The binder covers a patch of β-strands and adjoining loops on a MarR-family DNA-binding transcriptional regulator from Propionispira. The strands expose several hydrophobic side chains, while the loops carry acidic and basic ones.

The target sequence is: MIIIKPIGFIIKLINDSIVAQVNLFLKPYEVTLRQLRILGYLHDNKDKLVTQKELEEELQVSHPTVVGILKRLEKKGLIQTFLNPNKKTMKIVTLIEYEAELFKNINQEKEKFENKLLTGFTDDEKAQLEEFLIRLHRNVNS

The binder, a nanobody numbered sequentially along its chain, starts as: DVQLQESGGGLVQAGGSLRLSCAASGSIFSFNLTGWWRQAPGKEREFVARINRSGSTALADSVKGRFTISIDSAENTLALQMNRLKPEDTAVYYCFAVRGNDYWGQGTQVTVSS

Co-folded model of the target and the binder:
């Protein structure tokens, strides 16, 4: 082996492969990964009201970017927005249940991918890998 | 063109029950979601419950286990069953519905005496 790649570059290669596979899987549903992250958050929080501001914070994206994504999702009939009656500049965002089947399929695909990714790892190795990756994430955000 | 009319409000003793209804001028099923908000004197409107087109419900923590939201397809109405009412449930209750635009009823008073 001639070249040893830095850990950060290996992480990039893994992420690029994951993103490519996710986008290929999403193609029949006509949603992007960013749109899916919003839909996923709404799905996970379907028992409460979710605000646009909450989505901005969770996705760590600007207000104009979230507005654009929500507009496209609403046009597709995947979400419904309405104004907060107490602060009419703030939108409340809710999921239309059409994508329940999408999330079932995505969860199955995520599970398959996770199993493939961790092929050959022992339970101790998986736990240690998770600890190390969390530590790396903290280091890069310090 | 869209009109929402609440009914079923009134005065009730603490621990009692009320059933609110909301009639729509068109089909209640034409909305992507319907629900209830309430406003106590001097307070902001507070979310109570909503039900979406698939029948999935969400309720405020303060009313979970006591209130039930449903759609009565035979009567073409949205309903809120309120059990074990408390004085803090005293408010004007507003029906709301969403289909592109937001639509609100005029409200019905619920008063819970101690």
């Amino acid at each position: 082996m001639i070249i040893i790649k830095p850990i950060g570059f290996i992480i990039k290669l893994i992420n690029d492969s994951i993103v490519a596979q996710v986008n290929l899987f999403l193609k029949p549903y006509e949603v992007t990964l960013r749109q899916l992250r919003i839909l996923g958050y709404l799905h996970d929080n379907k028992d409460k009201l979710v605000t646009q501001k909450e989505l901005e914070e969770e996705l760590q994206v600007s207000h104009p970017t979230v507005v654009g994504i929500l507009k496209r999702l609403e046009k597709k009939g995947l979400i419904q927005t309405f104004l907060n009656p107490n602060k009419k500049t703030m939108k409340i965002v809710t999921l239309i249940e059409y994508e329940a089947e999408l999330f079932k399929n995505i969860n199955q695909e995520k599970e398959k991918f996770e199993n493939k990714l961790l092929t050959g790892f022992t339970d101790d190795e998986k736990a240690q890998l998770e600890e190390f990756l969390i530590r790396l994430h903290r280091n890069v955000n310090s | 063109d869209v009109q929402l009319q609440e009914s079923g409000g009134g005065l009730v003793q603490a621990g009692g029950s009320l059933r609110l209804s909301c009639a729509a001028s068109g089909s209640i099923f034409s909305f992507n979601l319907t629900g209830w908000w309430r406003q106590a004197p001097g307070k902001e409107r507070e979310f109570v419950a909503r039900i979406n087109r698939s029948g999935s419900t969400a309720l405020a923590d303060s009313v979970k286990g006591r209130f039930t939201i449903s759609i009565d397809s035979a009567e073409n109405t949205l309903a809120l069953q309120m059990n074990r009412l408390k004085p803090e449930d005293t408010a004007v209750y507003y029906c709301f519905a969403v289909r592109g635009n937001d639509y609100w009823g005029q409200g019905t008073q619920v008063t819970v005496s101690s």

All structures and outcomes here come from computation, not measurement. Each design makes swaps in the incumbent, the best binder so far.

## Design 1: S56->Y/F96->S

S56 in CDR2 grazes the target's E97, and F96 in CDR3 rests against the target's F82. With both swapped, predicted affinity falls. No reliable pose emerges, so lost aromatic packing is only a plausible cause, and the bulky tyrosine could also contribute.

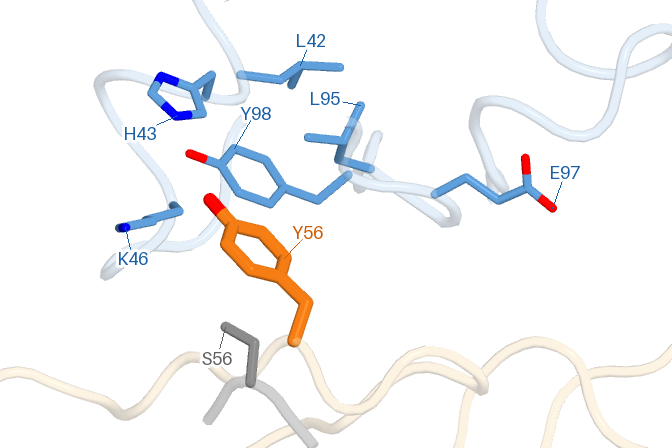
S56->Y is shown near target K46, E97 and Y98, with the old side chain gray, the new one orange and target residues blue. Only one of the repeated predictions is pictured each time, with dashes for its possible hydrogen bonds; the text follows the consensus of the predictions, so the two can differ.

## Design 2: N32->D

N32 in CDR1 hydrogen-bonds to the target's Q80 and lies against both Q80 and I96. The aspartate version ranks worse and cannot be placed with confidence. Aspartate keeps the shape but trades a hydrogen-bond donor for a negative charge, which suggests that the neutral amide matters.

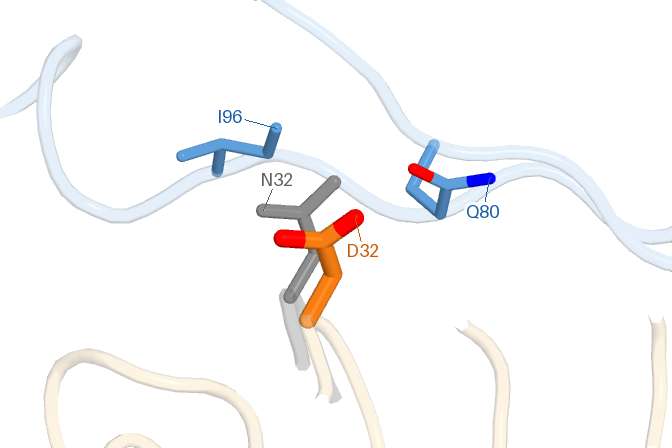
N32->D is shown with target Q80 and I96.

## Design 3: N32->S/S54->K

This pair shortens N32, the partner of target Q80 and I96, and puts lysine at CDR2's S54, which touches target E97. It is expected to hurt binding. The geometry is uncertain, but any attraction between lysine and glutamate may be too little to repay the lost amide.

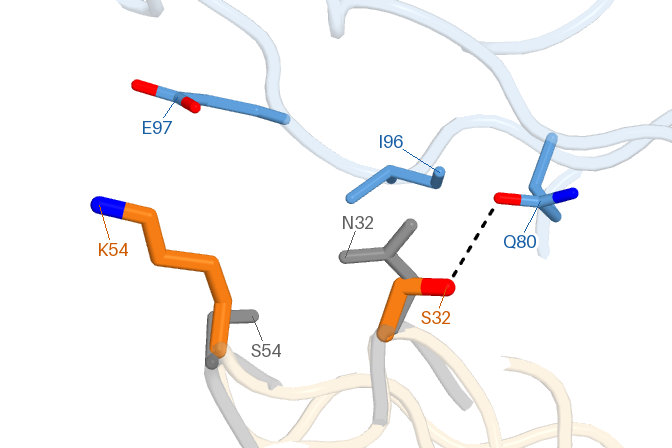
N32->S/S54->K is shown with target Q80, I96 and E97.

## Design 4: T57->I

T57 in CDR2 makes only glancing contact with the target's D47. Predicted affinity rises with isoleucine, and this design becomes the incumbent. I57 merely brushes target K46 and D47, so the contacts do not explain the gain.

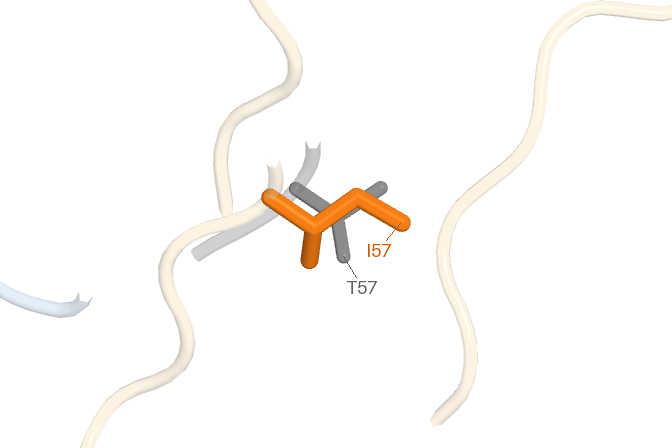
T57->I is shown with no target residue close enough to draw.

## Design 5: D102->A

D102 in CDR3 leans on the target's F82 and hydrogen-bonds to the backbone of its L83. Cutting it back to alanine is predicted to destabilize the complex severely. There is no dependable pose, but a methyl group cannot accept that hydrogen bond, a likely reason for the loss.

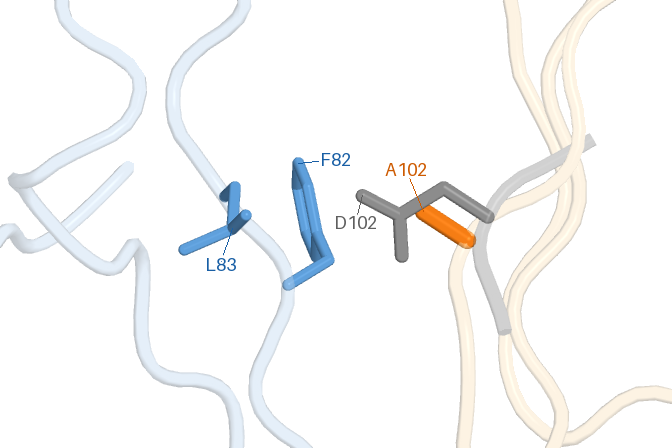
D102->A is shown with target F82 and L83.

## Design 6: L33->R/R50->N

L33 in CDR1 sits on the target's strand residues Q80, F82 and T94. R50 in CDR2 touches that same threonine and hydrogen-bonds to the backbone of target K46. The double swap ranks far worse, with no clear binding mode. Pushing a charge against the strands could be costly, though its effect cannot be separated from that of shortening R50.

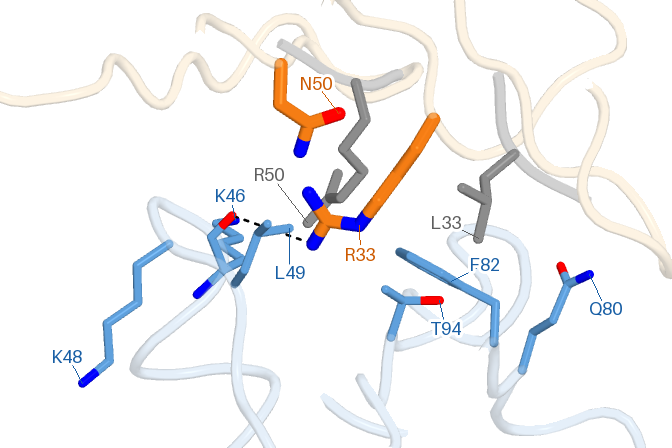
L33->R/R50->N is shown with target residues including K46, Q80, F82 and T94.

## Design 7: S54->A/F96->L

In this incumbent S54 has no consistent partner, while F96 still meets the target's F82. Predicted affinity falls sharply, and the new contacts cannot be assigned. Leucine may be a poor substitute for a flat ring against that phenylalanine, although neither swap is tested alone.

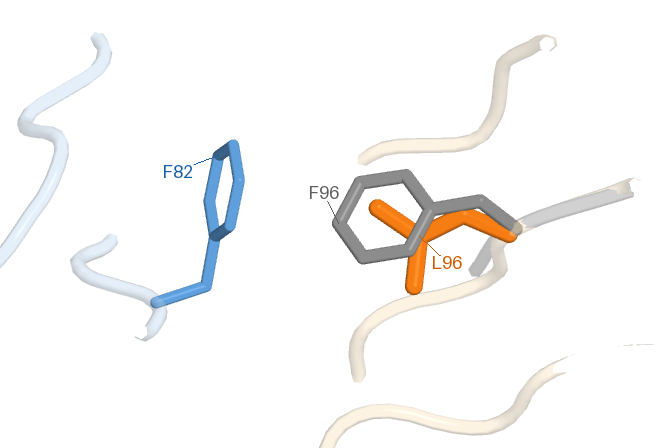
F96->L is laid onto the earlier design's pose beside target F82.

## Design 8: S56->T

S56, now just within reach of the target's K46, gains a methyl group. The ranking is essentially unchanged, and the incumbent stays. T56 makes fuller contact with the lysine, but packing against such a flexible side chain may be worth little.

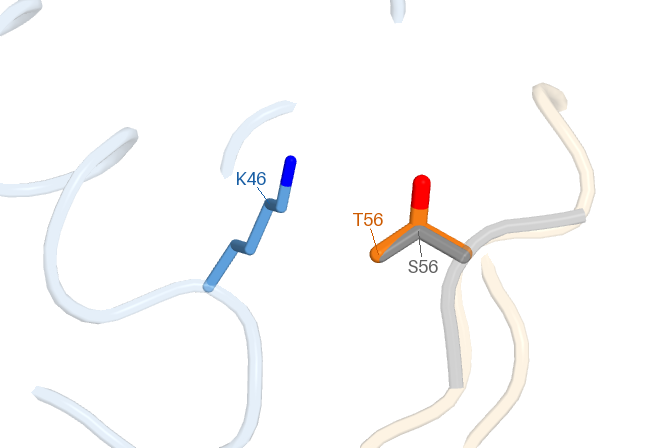
S56->T is shown with target K46.

## Design 9: N32->K/F96->L

These swaps replace the amide bonded to target Q80 and the ring lying on target F82. Together they are expected to hurt badly, and no trustworthy pose results. Both positions have figured in earlier losses, so disturbing either strand contact could be responsible.

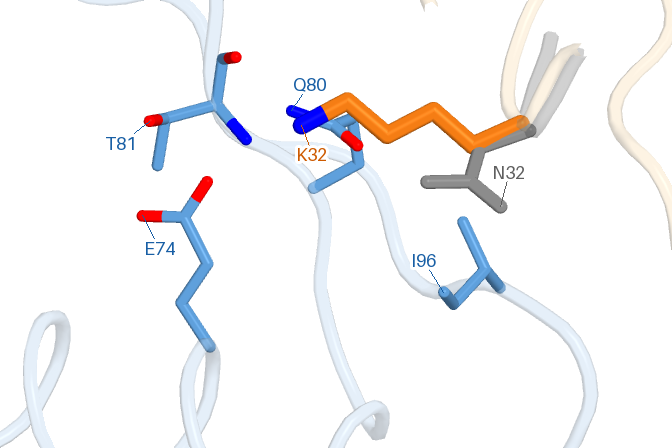
N32->K is laid onto the earlier design's pose near target E74, Q80, T81 and I96.

## Design 10: S54->A/L59->P

Both positions lie in CDR2, where S54 lacks a steady contact and L59 skims the target's D47. The design ranks worse, and its placement is unresolved. With so little direct contact at stake, the cost may come from proline's effect on the binder's backbone.

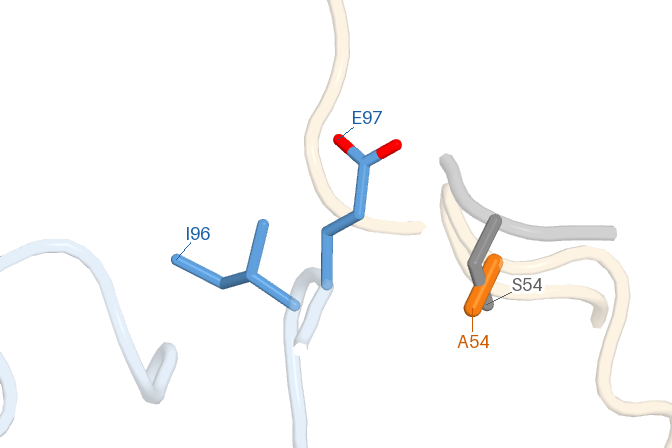
S54->A is shown with target I96 and E97.

## Design 11: L59->P

Here proline alone replaces the leucine that skims target D47. Predicted affinity falls steeply, again without a credible pose. Proline is therefore sufficient for a loss, perhaps because it removes a backbone NH and distorts the end of CDR2. The contacts do not tell us why the loss is milder alongside S54->A.

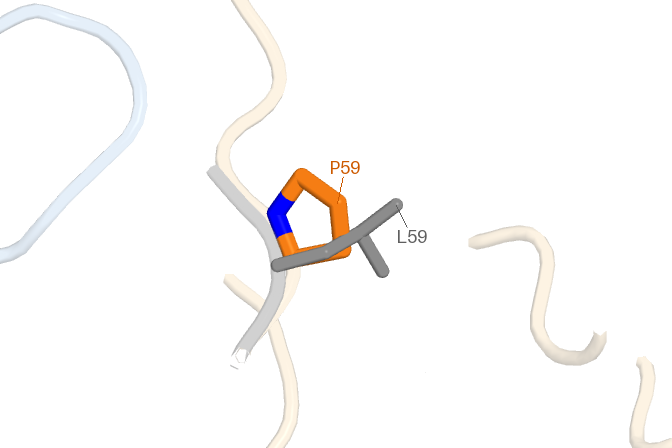
L59->P is shown with no target residue near enough to draw.

## Design 12: D102->L

Leucine replaces the aspartate that touches target F82 and bonds to the L83 backbone. This is predicted to destabilize the complex greatly, and the pose is uncertain. As with alanine, the side-chain hydrogen bond is impossible, and hydrophobic bulk apparently cannot compensate.

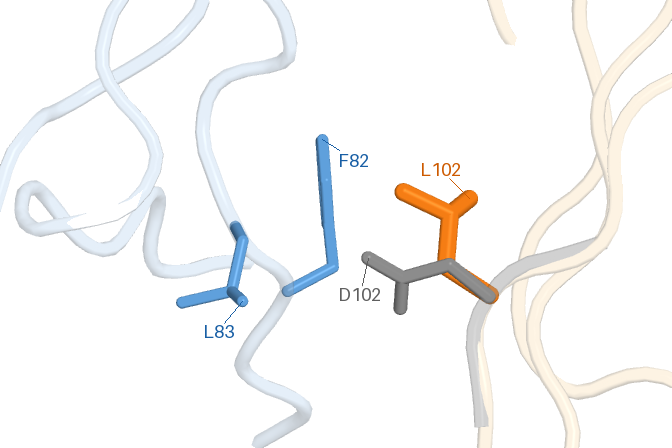
D102->L is laid onto the earlier design's pose beside target F82 and L83.

## Design 13: S54->N

S54, without a regular partner on the target, becomes a longer amide. Predicted affinity rises sharply, and the swap joins I57 in the incumbent. N54 hydrogen-bonds to the backbone of target L95 and nestles against I96. Elsewhere, the binder's N52 gains a hydrogen bond to target T94, while the binder's L33 loses contact with that threonine. Asparagine probably reaches backbone that serine cannot, helping to seat CDR2.

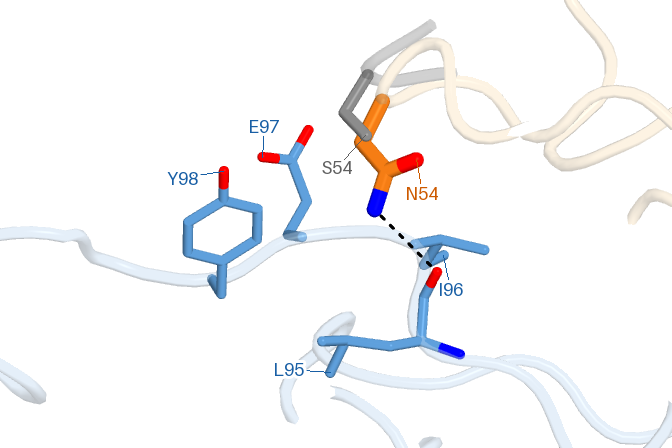
S54->N is shown with target L95, I96, E97 and Y98.

## Design 14: L33->V/A58->L

L33 lies on target Q80 and F82, and A58 in CDR2 on target D47 and K48. The design ranks better, and both swaps are carried forward. V33 keeps both strand contacts, while L58 extends its reach to target L49. The binder's R53 gains a hydrogen bond to the backbone of target G77, and the binder's R50 loses its bond to target K46. Fuller coverage of the loop may explain the gain, but neither swap can be credited alone.

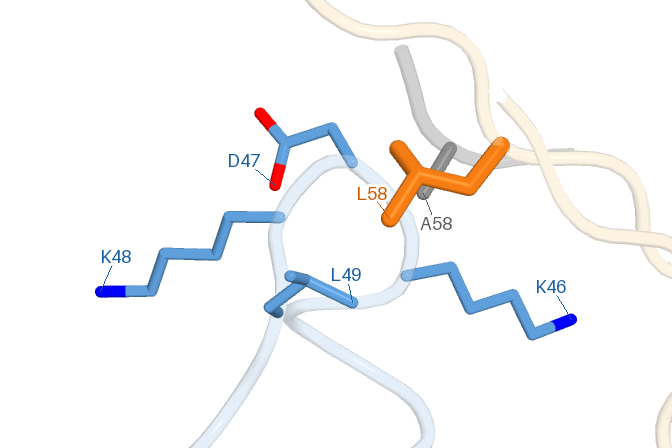
A58->L is shown with target K46, D47, K48 and L49.

## Design 15: R53->L/D102->S

R53 in CDR2 bonds to the target's G77 backbone, lies on I96 and forms a salt bridge with E97. D102 still holds target F82 and L83. Swapping both is expected to hurt. L53 finds no lasting contact, and S102 only grazes the aspartate's partners. The binder's N54 now bonds to the backbone of target I96 through its side chain instead of its main chain. Lost polar contacts at either swapped position are the likely cost.

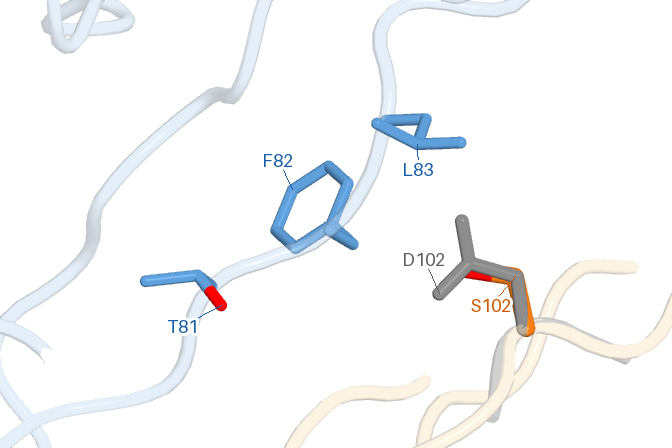
D102->S is shown with target T81, F82 and L83.

## What this target wants

The best binder is design 14, carrying L33->V/S54->N/T57->I/A58->L. It ranks far better than the start, and its interface is modelled with confidence.

Its sequence is: DVQLQESGGGLVQAGGSLRLSCAASGSIFSFNVTGWWRQAPGKEREFVARINRNGSILLADSVKGRFTISIDSAENTLALQMNRLKPEDTAVYYCFAVRGNDYWGQGTQVTVSS

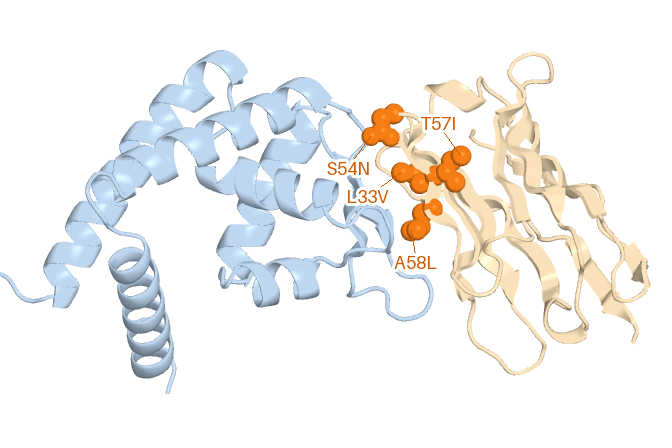
The whole final complex is shown with the target pale blue, the binder pale orange and side chains that differ from the start as orange spheres.

The predictions favor a hydrophobic center, with the binder's V33, F96 and V98 around target F82. Framework residues extend it: W37 and W104 meet target P85, and F47 joins CDR2's L58 on target L49. Isoleucine is preferred to threonine at binder position 57, for no evident structural reason.

Around that center they favor well-matched polar groups: asparagine at 32 for target Q80, aspartate at 102 for the target's L83 backbone, and asparagine at 54, the largest predicted gain, for its L95 backbone. The binder's N52 and R53 add bonds to target T94 and E97.

Single swaps argue against aspartate at 32, proline at 59, and alanine or leucine at 102. Paired swaps argue, less firmly, against putting a charge at 33 or giving up the binder's R53 or F96.